Engineer: The target is a lipocalin-like domain-containing protein from Odoribacter: MAAPFVGRWRYEANQLYYEMEVTAGIYNLCFYSVKDTLGNELWCGVTRFRMKKEGDKLISEELDTRQNELGIGEWQSVDPNELRIKIWDNGNPEEAGTVRIYRRLNEEG

The starting nanobody, numbered sequentially, is: EVQLVESGGGLVQPGGSLRLSCAASGVTFSNYAMGWFRQAPGKGREFVATHQASRIIDRTNYADSVKGRFTISRDNAGNSVYLQMNSLRAEDTAVYYCLFLGIDRRFFGRAYDYWGQGTQVTVSS

Folding the sequences together gives this model.
């Protein structure tokens, strides 16, 4: 279920770039990073996740269980270059229900 | 709340060395990076280096202008980061700011940036 979302994506907030690279395979991987607005990488991570359908909603669930709190989001795309993720849980209660709008990144820009 | 205290700046001759320190207190994040930015008079804040360590990822990233001369490191027992600056040049003269970047949860986590007060490094004959 992750195949339509394979690629690199950027969401910008609070003078930071939040980037993710989604891959699909035996299991889905997301390489994610936080960068400044000049593109310098300040932090990076990788996680495994699964996609599941709950009714009409497409849900990502992080599979890394070494920590007790996992990221959960609802994915929606009506445009191949725009991905909307409604945050169900990212460890910050103030962000629950908010929507991040990611733009697809292409190598040429 | 995270608070940062930088130290170790000063006046040094070209070709000399300095070691900057940054101590973090109030850390509540299990995922974070620490690093250094600098700002010379009349210029914008410039990235210098970051260090991130976890059980799986141990990453450093350097600005091209400092690669091979500067080394970032951390105190594993505490929340301190260090910048060893060797072969210093006049163009390294700047106020150096410590950065702490905390991440709520890894997937979809929000980043929170915290900055120190700065420490002056002056490279001059």
């Amino acid at each position: 279920m992750a195949a339509p979302f394979v690629g690199r994506w950027r969401y910008e907030a609070n003078q930071l770039y939040y980037e993710m690279e989604v891959t699909a395979g035996i299991y889905n991987l997301c390489f994610y990073s936080v960068k400044d607005t000049l593109g310098n990488e300040l932090w990076c991570g990788v996680t495994r996740f699964r996609m599941k359908k709950e009714g009409d909603k497409l849900i990502s669930e992080e599979l890394d269980t070494r920590q007790n709190e996992l990221g959960i989001g609802e994915w929606q795309s009506v445009d191949p270059n725009e991905l909307r993720i409604k945050i169900w849980d990212n460890g910050n209660p103030e962000e629950a229900g908010t929507v991040r709008i990611y733009r697809r990144l292409n190598e040429e820009g | 709340e995270v608070q940062l205290v930088e130290s170790g700046g000063g006046l040094v001759q070209p070709g000399g060395s300095l070691r900057l320190s940054c101590a973090a207190s109030g850390v509540t994040f299990s995922n974070y990076a620490m690093g250094w930015f600098r700002q010379a008079p009349g210029k914008g804040r410039e990235f210098v280096a970051t260090h991130q360590a976890s059980r799986i990822i141990d990453r450093t990233n350097y600005a091209d202008s400092v690669k091979g001369r500067f080394t970032i490191s951390r105190d594993n027992a505490g929340n301190s980061v260090y910048l060893q600056m060797n072969s210093l040049r006049a163009e390294d003269t700047a106020v150096y700011y410590c950065l702490f970047l905390g991440i709520d949860r890894r997937f979809f986590g929000r980043a929170y940036d915290y900055w120190g007060q700065g420490t002056q490094v002056t490279v001059s004959s």

Analyst: All structures and effects here are predictions, with no binding measurements behind them.

Engineer: The first mutant changes the binder's aspartate 104 to threonine, arginine 106 to alanine and phenylalanine 107 to leucine. Does it bind more tightly or more loosely?

Analyst: More tightly, by prediction, so it becomes the baseline. These CDR3 positions gain hydrogen bonds to the target backbone: Thr104 to Asn90, Ala106 to Glu69 and Leu107 to Gly71. Leu107 touches fewer residues than phenylalanine, but smaller side chains may let the loop settle closer.

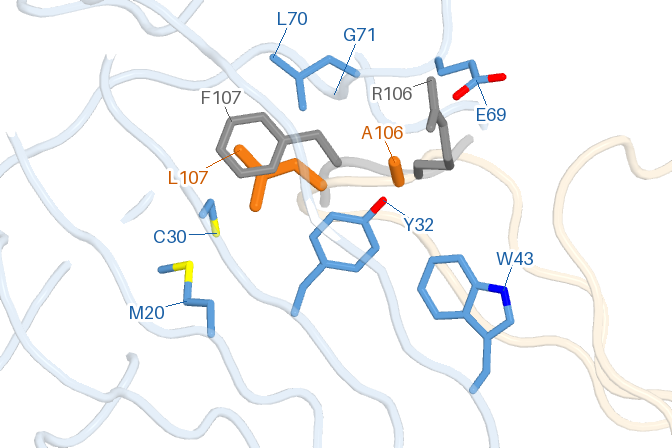
Phenylalanine 107 to leucine and arginine 106 to alanine (old side chains gray, new orange), with target Glu69, Leu70 and Gly71 (blue). Each close-up shows one of several predicted models, with close polar atoms joined by dashes; the discussion ignores those that don't recur across predictions.

Engineer: Would isoleucine 103 to threonine, phenylalanine 108 to leucine and glycine 109 to leucine give a better binder?

Analyst: No, a far worse one in the model. Thr103 still meets target Trp43, but Leu108 loses the ring's contacts with target Met20 and Trp75. Leu109 adds bulk that may displace the loop, whose backbone bonds to target Glu69 and Gly71 disappear.

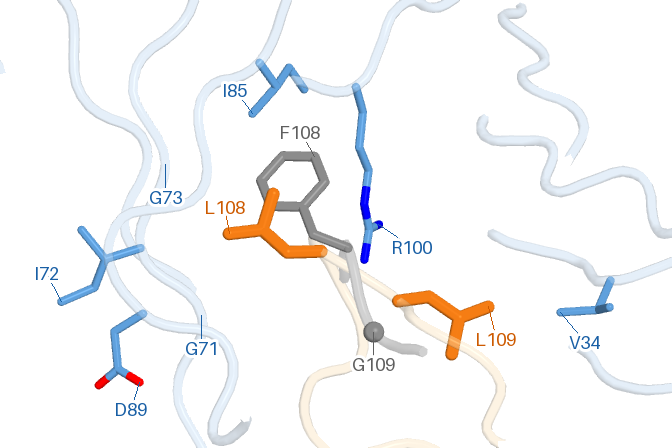
Phenylalanine 108 to leucine and glycine 109 to leucine, with target Val34, Ile72 and Ile85.

Engineer: Say whether isoleucine 103 to tyrosine, alanine 106 to glutamine, leucine 107 to glutamine and phenylalanine 108 to leucine raise binding.

Analyst: They don't; predicted binding drops sharply, with no reliable placement to inspect. Losing Phe108's ring and putting a polar group where Leu107 meets target Cys30 and Leu70 are plausible causes.

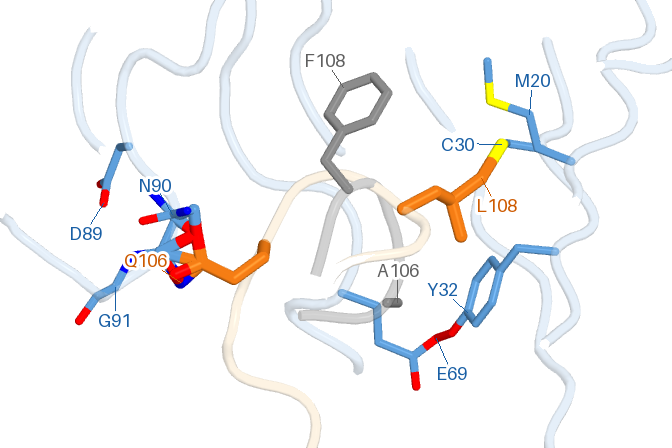
Phenylalanine 108 to leucine and alanine 106 to glutamine, with target Met20, Tyr32 and Glu69.

Engineer: Is a mutant with tyrosine 32 to histidine, phenylalanine 108 to tyrosine and arginine 110 to tyrosine worth synthesizing?

Analyst: No, it is predicted to bind worse. Binder position 32 remains peripheral. Tyr108 gains hydrogen bonds to target Ser60 and Trp75 but loses Met20, and Tyr110 bonds to target Asn14. Burying a hydroxyl in a largely nonpolar pocket may cost more than those bonds repay.

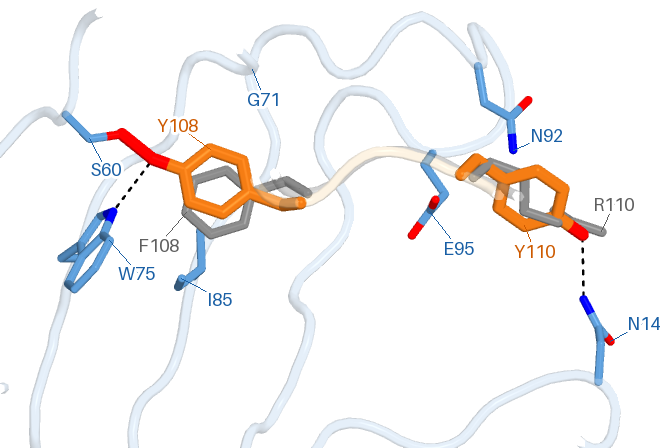
Phenylalanine 108 to tyrosine and arginine 110 to tyrosine, with target Asn14, Ser60 and Trp75.

Engineer: Could glutamine 52 to asparagine, phenylalanine 108 to lysine and tyrosine 112 to leucine weaken the interaction?

Analyst: Yes, severely, according to the model, which cannot place this mutant with confidence. Lys108 would bring a charge among target Ile72, Ile85 and Ile87. The baseline's hydrogen bonds from Gln52 to target Cys44 and Tyr112 to target Asn92 are also at risk.

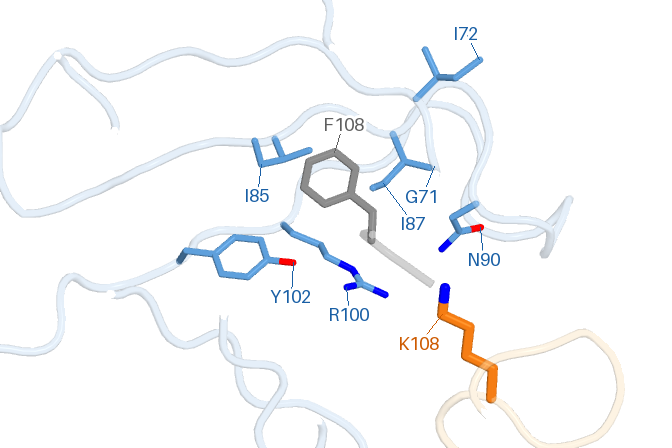
Phenylalanine 108 to lysine, overlaid on the baseline's pose, with target Ile72, Ile85 and Ile87.

Engineer: Is binding tighter or looser with threonine 50 to valine, arginine 59 to glutamine, leucine 101 to valine and arginine 105 to isoleucine?

Analyst: Much looser, as modelled. Replacing the arginines removes salt bridges to target Glu41 and Asp89, and both valines only graze target Leu42. Charge pairing and nonpolar packing suffer together.

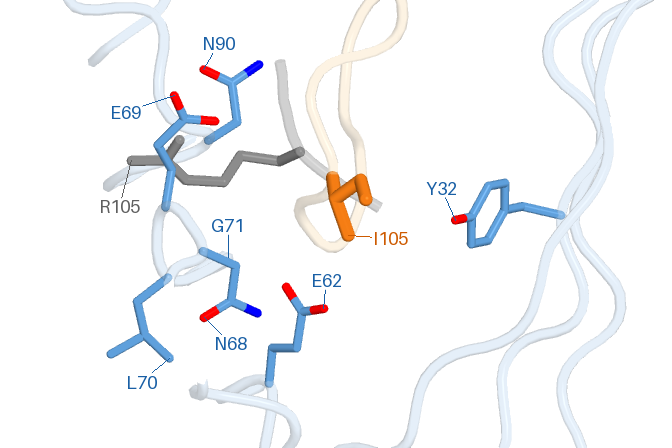
Arginine 105 to isoleucine, with target Asn68, Glu69 and Leu70.

Engineer: Would alanine 33 to serine, alanine 106 to tyrosine, leucine 107 to phenylalanine and tyrosine 112 to lysine improve the binder?

Analyst: No, the prediction is far worse. Ser33 bonds to target Leu42's backbone, but Tyr106 finds little to touch and Lys112 holds nothing steadily. With Phe107 back, the backbone bonds to target Glu69, Gly71 and Asn90 gained in the first mutant vanish.

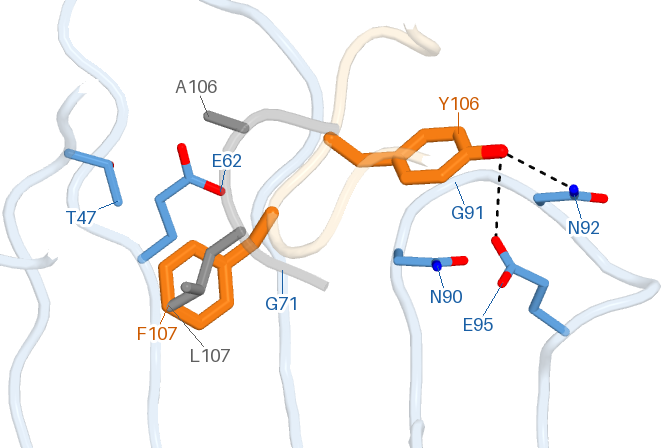
Leucine 107 to phenylalanine and alanine 106 to tyrosine, with target Thr47, Glu62 and Gly71.

Engineer: Do alanine 33 to proline, leucine 101 to methionine and tyrosine 112 to phenylalanine raise binding?

Analyst: They lower it greatly in the prediction, leaving no trustworthy pose. Proline could distort CDR1 beside target Trp43, methionine may fit target Val34 and Leu42 poorly, and phenylalanine lacks the hydroxyl to bond target Asn92.

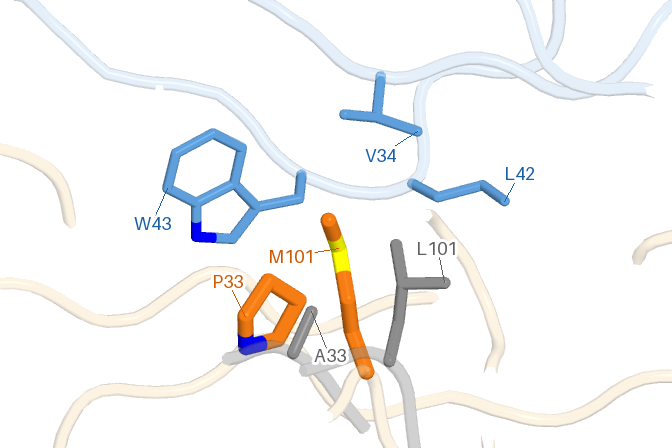
Leucine 101 to methionine and alanine 33 to proline, overlaid on the baseline's pose, with target Val34, Leu42 and Trp43.

Engineer: Is serine 30 to arginine, with glutamine 52 to threonine and isoleucine 56 to threonine, worth making?

Analyst: Yes, predicted binding improves, and this becomes the baseline. Two previously idle positions engage: Arg30 in CDR1 forms a salt bridge with target Glu69, and Thr56 in CDR2 bonds to target Val46's backbone. Thr52 rests against target Cys44, whose backbone now bonds binder Ser54 instead. Small hydroxyl side chains seem to suit this strand.

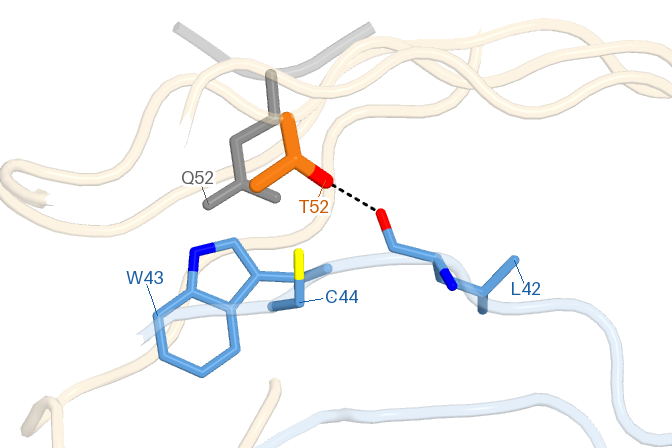
Glutamine 52 to threonine, with target Leu42, Trp43 and Cys44.

Engineer: Could asparagine 31 to aspartate, alanine 33 to serine and arginine 55 to histidine weaken binding?

Analyst: Yes, weakening is expected. Asp31 and Ser33 keep touching target Trp43, but His55 loses arginine's contact with target Glu69, and binder Ser54's bond goes too. Making the binder more negative near that glutamate probably hurts.

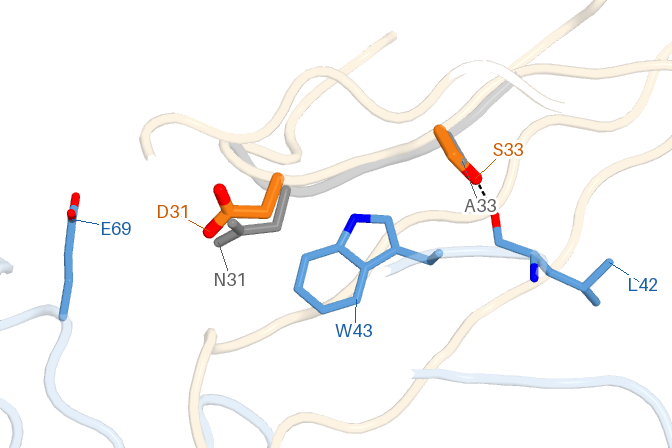
Alanine 33 to serine and asparagine 31 to aspartate, with target Leu42, Trp43 and Glu69.

Engineer: Tighter or looser with tyrosine 32 to valine, isoleucine 57 to leucine and leucine 101 to isoleucine?

Analyst: Far looser, by prediction. Leu57 loses target Val46, Ile101 trades target Val34 for Trp43, and binder Phe47 and Thr50 leave target Leu42. Branching may matter here, though these shifts hardly explain so large a drop.

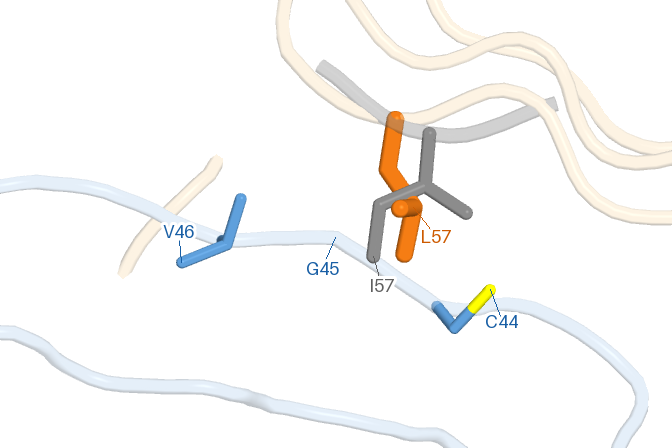
Isoleucine 57 to leucine, with target Cys44, Gly45 and Val46.

Engineer: Would threonine 56 to isoleucine, arginine 105 to glycine and leucine 107 to phenylalanine make a better binder?

Analyst: No, a worse one as computed. Ile56 has no hydroxyl for target Val46, Gly105 gives up arginine's packing and its salt bridge to target Asp89, and Phe107 again lacks the backbone bond to target Gly71.

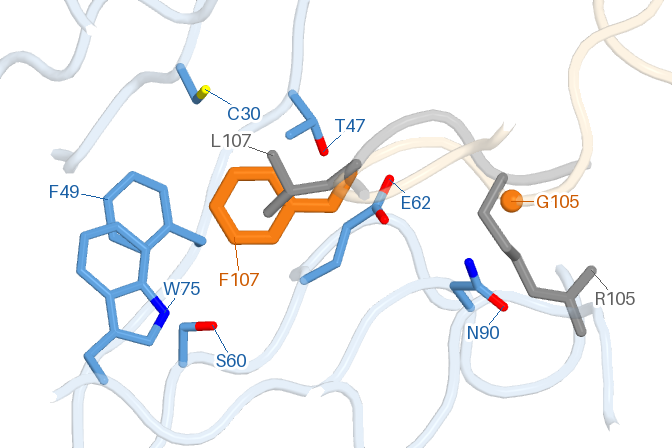
Leucine 107 to phenylalanine and arginine 105 to glycine, with target Phe49, Glu62 and Asn90.

Engineer: Say whether tyrosine 32 to glycine, leucine 101 to isoleucine and tyrosine 112 to tryptophan raise binding.

Analyst: They don't; predicted binding falls steeply and the pose is uncertain. Both tyrosines only brush the target in the baseline, so contacts explain little. They may support the binder's own loops, or losing Leu101's fit against target Val34 and Leu42 may be responsible.

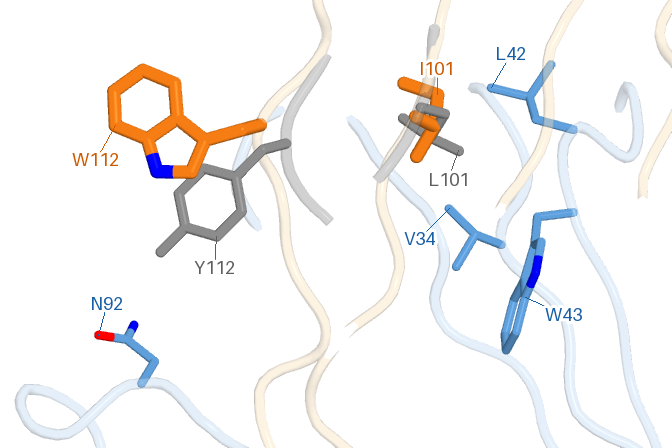
Leucine 101 to isoleucine and tyrosine 112 to tryptophan, overlaid on the baseline's pose, with target Val34, Leu42 and Asn92.

Engineer: Is it worth making serine 54 to threonine, alanine 106 to tyrosine, arginine 110 to threonine and aspartate 113 to leucine?

Analyst: Yes, it is predicted to bind better and becomes the baseline. Tyr106 spreads across target Tyr32, Trp43, Thr47 and Leu70 while keeping the Glu69 backbone bond. Its earlier poor fit may reflect its companions, including Phe107. Thr110 replaces a loosely engaged arginine and bonds to target Asn90, Asn92 and Glu95. Leu113 reaches target Leu16, while Thr54 loses serine's bond.

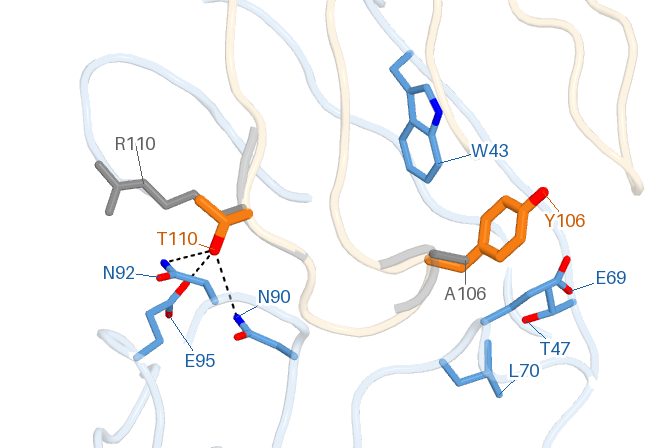
Alanine 106 to tyrosine and arginine 110 to threonine, with target Trp43, Glu69, Asn92 and Glu95.

Engineer: Could arginine 105 to glycine, tyrosine 106 to arginine and threonine 110 to arginine weaken the interaction?

Analyst: Yes, the model expects so. Arg106 gains a salt bridge to target Glu62 but loses most of the ring's packing. Gly105 leaves target Leu70 and Gly71, and Arg110 lacks threonine's hydrogen bonds.

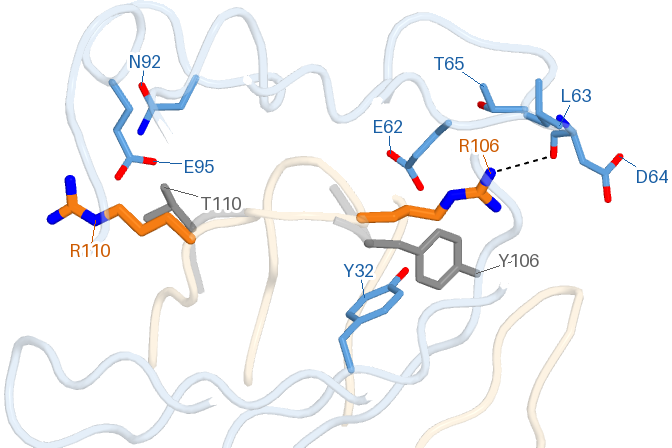
Tyrosine 106 to arginine and threonine 110 to arginine, with target Tyr32, Glu62 and Glu95.

Engineer: Tighter or looser with tyrosine 106 to arginine, leucine 107 to phenylalanine and threonine 110 to glutamate?

Analyst: Looser, in the prediction. Arg106 and Phe107 make new contacts but surrender the backbone bonds to target Glu69 and Gly71. Glu110 sits near target Glu95, where like charges probably repel.

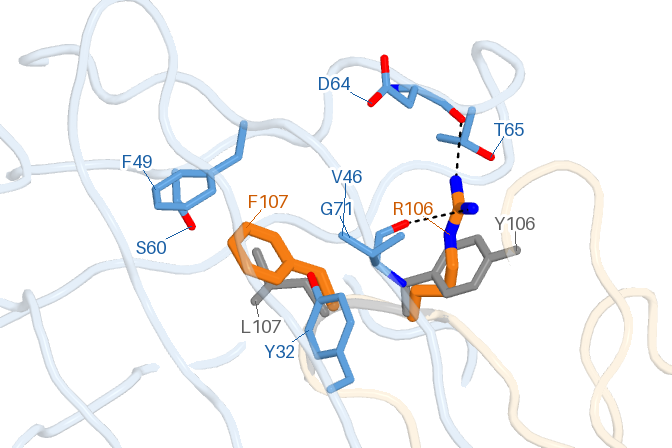
Leucine 107 to phenylalanine and tyrosine 106 to arginine, with target Tyr32, Phe49 and Asp64.

Engineer: Which design is best overall?

Analyst: The current baseline, predicted to bind far better than the start, with a confidently modelled interface: EVQLVESGGGLVQPGGSLRLSCAASGVTFRNYAMGWFRQAPGKGREFVATHTATRTIDRTNYADSVKGRFTISRDNAGNSVYLQMNSLRAEDTAVYYCLFLGITRYLFGTAYLYWGQGTQVTVSS

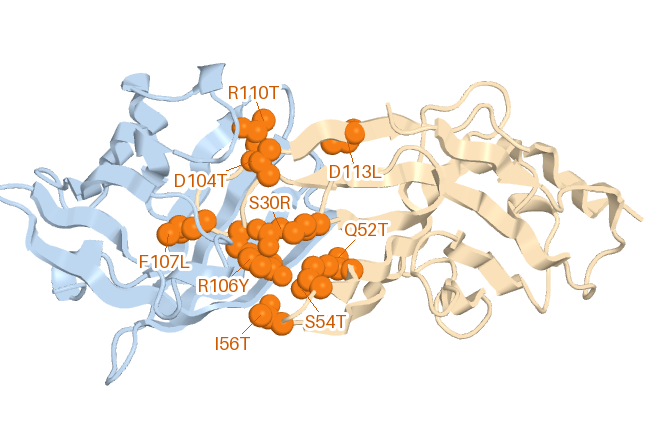
The final complex, with the target pale blue, the binder pale orange and side chains that differ from the start as orange spheres.

Engineer: What does this target want from a binder?

Analyst: The predictions favor Phe108 in the target's nonpolar pocket around Met20, Trp75, Ile85 and Ile87, with a small Gly109 next door. They favor Tyr106 and Leu107 pairing backbones with target Glu69 and Gly71, Arg105 packed alongside, and threonines at 104 and 110 bonding around target Asn90.

Target Leu42 and Trp43 suit the binder's Ala33, Leu101 and Ile103, and Leu113 covers target Leu16. Thr52 and Thr56 bond to the target backbone at Cys44 and Val46, while Arg55 and Arg59 pair with target Glu69 and Glu41.

Changes always came in groups, so individual credit is inferred. Still, the predictions argue against polar or smaller residues at binder position 108, phenylalanine at 107, arginine at 106, an acid at 110, and replacing Leu101, Arg105 or the binder's Tyr32 and Tyr112.